Biochemist: The target is ubiquitin-like protein 4A-A from rainbow trout: MILTVKPLQGKECNVQVTEDEKVSTVKELVSERLNIPASQQRLLYKGKALADEHRLSDYSIGPEAKLNLVVRPAGERSGVAGMASSSSAVGGVWQTLSTVLAKHFSPADAAKVQEQLVKDYERSLRQLSMDDIERLAGRLLHPDSEGMDTSYMD

The starting minibinder is: SFFRRLMMSILIEPARNILLKYRKTMSKSKLIRAGTDVYYAIGRHFGMEEAADEAIVRFGEKVNQ

Co-folded model of the target and the binder:
Amino acid sequence: MILTVKPLQGKECNVQVTEDEKVSTVKELVSERLNIPASQQRLLYKGKALADEHRLSDYSIGPEAKLNLVVRPAGERSGVAGMASSSSAVGGVWQTLSTVLAKHFSPADAAKVQEQLVKDYERSLRQLSMDDIERLAGRLLHPDSEGMDTSYMD
Amino acid sequence: SFFRRLMMSILIEPARNILLKYRKTMSKSKLIRAGTDVYYAIGRHFGMEEAADEAIVRFGEKVNQ
Repeated sequence: MILTVKPLQGKECNVQVTEDEKVSTVKELVSERLNIPASQQRLLYKGKALADEHRLSDYSIGPEAKLNLVVRPAGERSGVAGMASSSSAVGGVWQTLSTVLAKHFSPADAAKVQEQLVKDYERSLRQLSMDDIERLAGRLLHPDSEGMDTSYMD
Repeated sequence: SFFRRLMMSILIEPARNILLKYRKTMSKSKLIRAGTDVYYAIGRHFGMEEAADEAIVRFGEKVNQ
């Protein structure tokens, strides 16, 4: 069967595979066609990320299916290799985002983007926290705890 | 689960809206690269890279419209 692999930018490519093929094999074929290392590839089908050790049939992928391709940023390799111990650079999400924005935007635009993001985040957090507090209070007052979603505490 | 969806909602959705304001002043490829880095930074911070994968695809669709 022929699958269409669609990157975020650039031309689609087609790969010839069987439904028994592993996702890792599909990534190797895409690597040959698009010259993207398989280790940097993320393949998605209908919004679900495909695991390398699973087979296409495990996801019900059939003939002429379209897969989305996301390429992981190369900075992960170069940044780690160039810096000793990154534990001091692992701050809150805001420190990480500041570094990323500086790579893509002018200093003025990076500051604007981060400022607006912080404001929108804080507004959203306050709004959702009130709704969640009411939900949680309702669940704590009702003894049917089997319905309580405590899995997120894992 | 719920916590992961909450974190993605309060960071991913506002980030998409803010970044899309630049689609008229940045090339599509530059904007997609910026969005990709932003979403992976968020996803790695919360241990949710697969949710970031989906957000990146949706962002790319919006940029390409």

Where do they meet?

Structural biologist: Every structure and outcome here is computed, not measured. Binder helix 1 lays I10, L11, I18 and Y22 along a largely hydrophobic target surface including W94, F105, V113 and Y121. Helix 2 meets target V93, L97 and H104. Helix 3 covers target L8, L44 and V70, pairing its acidic residues with R42 and R72.

Biochemist: Taking that design as the reference, what about S to R at position 1, P to L at 14, R to L at 33 and R to Y at 44?

Structural biologist: This round is predicted to be damaging. Binder Y44 hydrogen-bonds to target R72, replacing a like-charge encounter, and L14 adds target Y121 to its contact with D120. Positions 1 and 33 stay peripheral. These seemingly favorable contacts don't explain the loss.

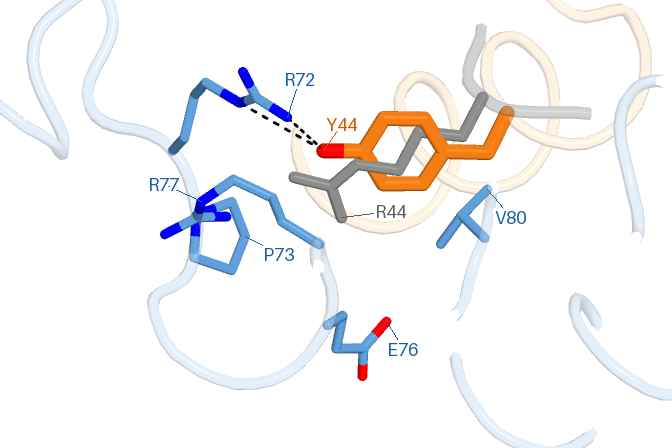
R to Y at position 44, near target R72 and V80, with the old side chain gray, the new orange and target residues blue. These views use one predicted model apiece and draw its polar contacts as dashes; some don't hold up in repeat predictions, and the text doesn't count them.

Biochemist: And S to K at position 29 with E to Q at 54?

Structural biologist: The pair is expected to reduce affinity. Binder K29 hydrogen-bonds through its backbone to target Q9, but Q54 only grazes target G47, where glutamate rested. Binder E49 also loses its salt bridge to target R72, which may contribute.

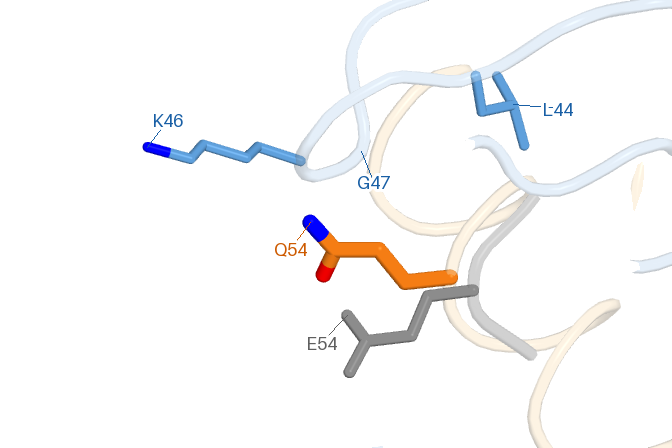
E to Q at position 54, near target K46 and G47.

Biochemist: How about R to K at position 44, H to Q at 45, V to I at 57 and N to D at 64?

Structural biologist: Together they are predicted to be damaging. The larger I57 reaches target V70, but Q45 gives up target G92, and D64 loses the hydrogen bond to target L8's backbone. Aspartate lacks asparagine's donor group, though no single substitution can be blamed.

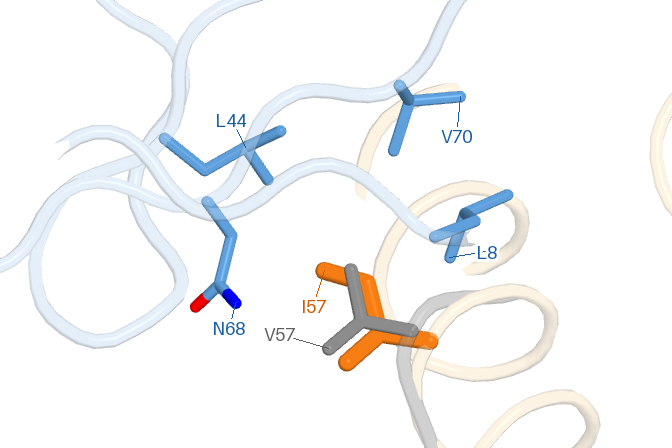
V to I at position 57, with target L44, N68 and V70.

Biochemist: What happens with F to L at position 3 and E to Q at 54?

Structural biologist: That is predicted to be advantageous, and both enter the reference. Binder Q54 stays against target G47 and hydrogen-bonds to its backbone, plausibly as an amide donor. Position 3 sheds a marginal contact with target Y152. Since Q54 also appeared in a losing pair, any benefit seems to depend on context.

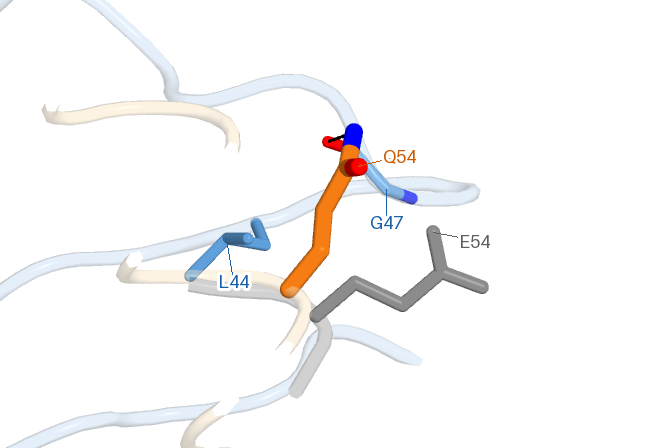
E to Q at position 54, beside target L44 and G47.

Biochemist: Next, I to S at position 18, L to I at 19, T to Y at 36 and F to Y at 46?

Structural biologist: They are expected to reduce affinity. Binder I18 spanned target V113, Q116 and L117, whereas small, polar serine keeps only Q116. That may outweigh Y36 settling against target L8 and V70, and Y46 against V93. Position 19 retains target F105.

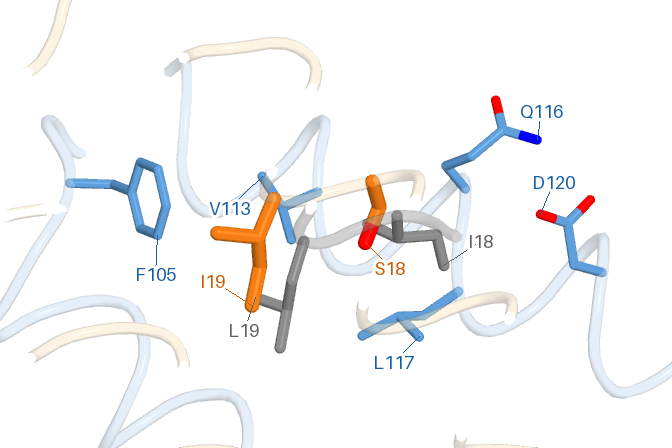
I to S at position 18 and L to I at 19, with target F105, V113, Q116 and L117.

Biochemist: What about R to K at position 44 with N to E at 64?

Structural biologist: These are predicted to be tolerated, leaving the reference unchanged. Binder K44 trades its proximity to positive target R72 for a salt bridge with E76, while E64 loses the hydrogen bond to target L8. Gain and loss may cancel.

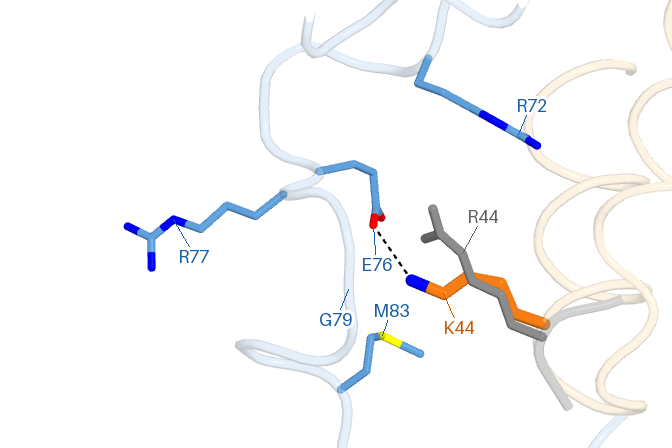
R to K at position 44, near target R72, E76 and M83.

Biochemist: And R to W at position 5 with I to N at 18?

Structural biologist: Predicted affinity holds about level, so neither is kept. Binder N18 exchanges hydrophobic contact with target V113 and L117 for a hydrogen bond to D120. Position 5, previously unengaged, now leans on target L136, possibly compensating too.

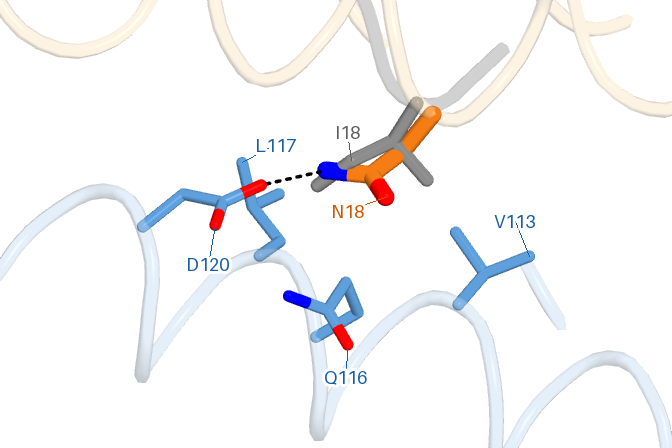
I to N at position 18, with target V113, Q116, L117 and D120.

Biochemist: How do I to K at position 32 and H to Q at 45 fare?

Structural biologist: They are expected to be neutral, and the reference stands. Lysine's long chain preserves contact with target L8 and Q9, adding a hydrogen bond to L8's backbone. Glutamine mimics histidine, lying against target G92 and V93 and bonding to A89's backbone.

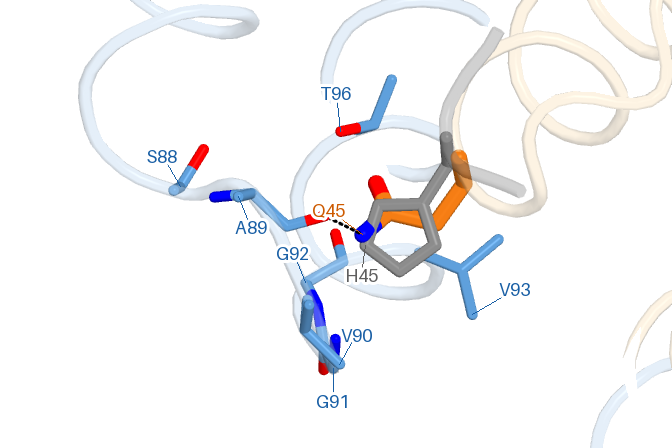
H to Q at position 45, near target A89, G92 and V93.

Biochemist: What of M to Y at position 7 and D to W at 53?

Structural biologist: This round is predicted to be severely damaging. Binder W53 spreads over target R42, L44, A49 and V70 but forfeits aspartate's salt bridge with R42, suggesting that charge matters more than coverage here. Y7 also loses methionine's contact with target V90.

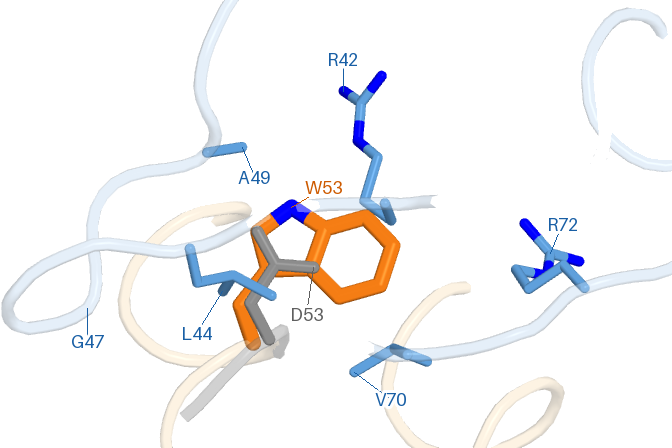
D to W at position 53, with target R42, L44, A49 and V70.

Biochemist: And I to Y at position 32 with A to L at 41?

Structural biologist: They are expected to reduce affinity sharply. Binder Y32 keeps target L8 and Q9. Alanine 41 only skimmed the target helix, whereas leucine lies against V93, T96 and L97. Extra bulk may shift the binder, since its Y40 loses target V70.

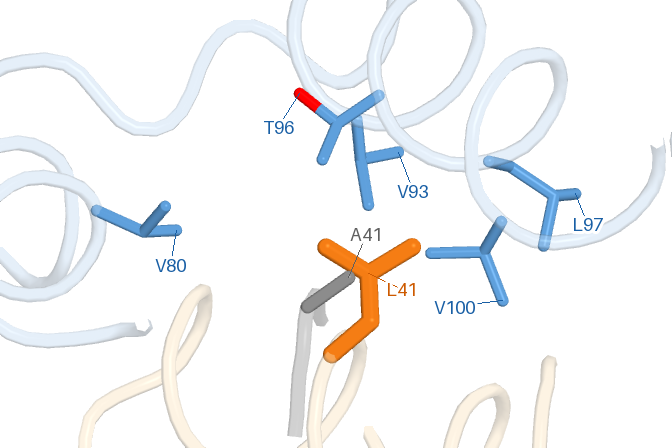
A to L at position 41, facing target V93, T96 and L97.

Biochemist: What about R to W at position 5 with H to I at 45?

Structural biologist: The combination is predicted to be damaging. Binder W5 gains target partners including L140 and Y152, yet I45 swaps target G92 for T96 and loses histidine's hydrogen bond to A89. With glutamine tolerated in one round, polarity may matter here.

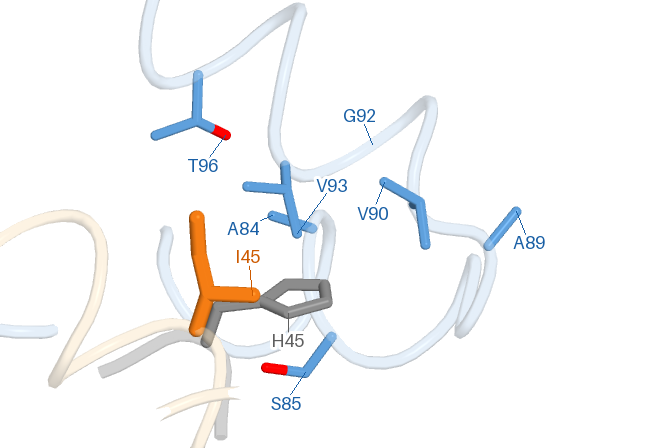
H to I at position 45, near target A89, V93 and T96.

Biochemist: Then D to E at both positions 37 and 53?

Structural biologist: That is expected to enhance affinity slightly, and both join the reference. Binder E37 keeps its hydrogen bond to target H104 and, presumably through longer reach, forms a salt bridge with K103, although it nears negative E76. E53 preserves the bridge to target R42.

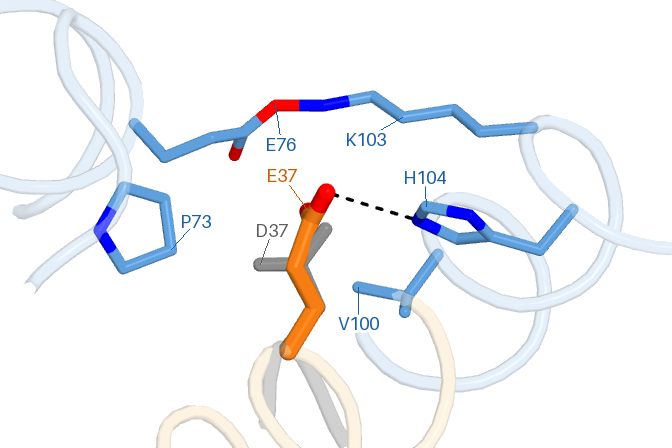
D to E at position 37, with target E76, K103 and H104.

Biochemist: How about M to S at position 7 and A to S at 34?

Structural biologist: This is predicted to be mildly damaging. Binder S34 keeps alanine's contacts with target H104 and F105 and adds a hydrogen bond to H104, while position 7 stays marginal. Binder L6 and I10 lose some target contact, but the cause is unclear.

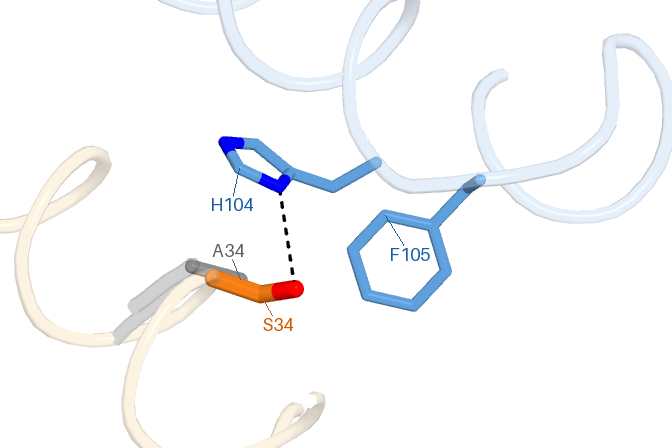
A to S at position 34, beside target H104 and F105.

Biochemist: And P to T at position 14, R to M at 16, Y to F at 39 and E to D at 50?

Structural biologist: The set is predicted to be slightly advantageous and is carried forward. Binder T14 adds target Y121 to proline's contacts with L117 and D120. D50 exchanges a hydrogen bond to target A49's backbone for a salt bridge with R42. Positions 16 and 39 make no lasting target contact before or after, but credit cannot be divided.

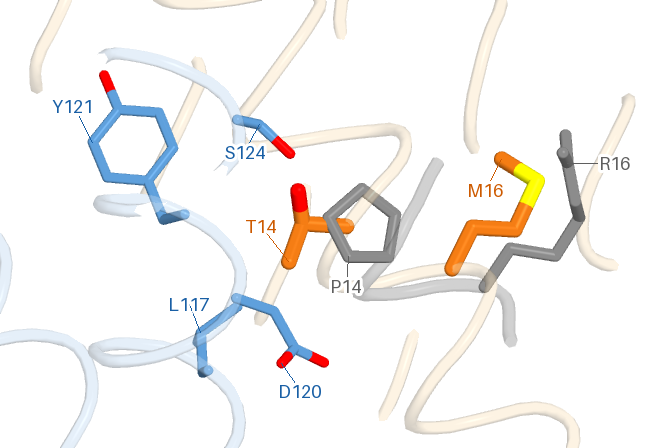
P to T at position 14 and R to M at 16, with target L117, D120 and Y121.

Biochemist: Which design comes out best overall?

Structural biologist: This latest reference, predicted to be far better than the start: SFLRRLMMSILIETAMNILLKYRKTMSKSKLIRAGTEVFYAIGRHFGMEDAAEQAIVRFGEKVNQ

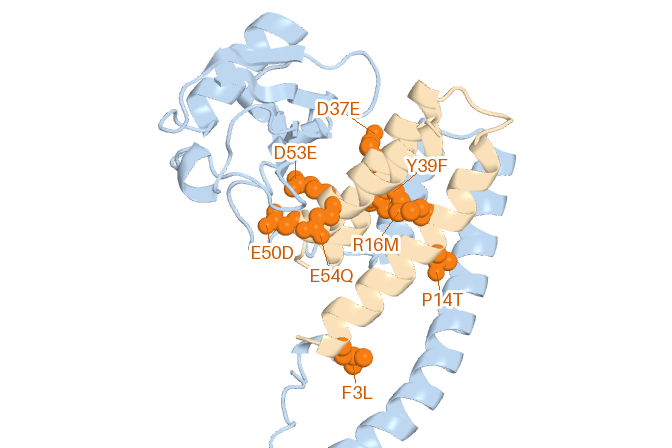
The final complex, with the target pale blue, the binder pale orange and side chains differing from the start as orange spheres.

Biochemist: So what does this target want from a binder?

Structural biologist: The predictions favor hydrophobic side chains at binder positions 10, 11, 18, 19 and 22, along the target surface bearing F105, V113 and Y121, and at 56 and 57, over L8, N68 and V70. Acidic residues suit the target's basic ones: binder 37 meets K103, 49 meets R72, and 50 and 53 meet R42. Hydrogen-bonding side chains appear useful at binder 45 and 54, near the target backbone.

Substitutions always came in groups, so individual preferences are inferences. Still, the largest predicted losses argue against enlarging binder A41 or trading the charge at 53 for an aromatic ring, even when the bulkier residue touches more of the target.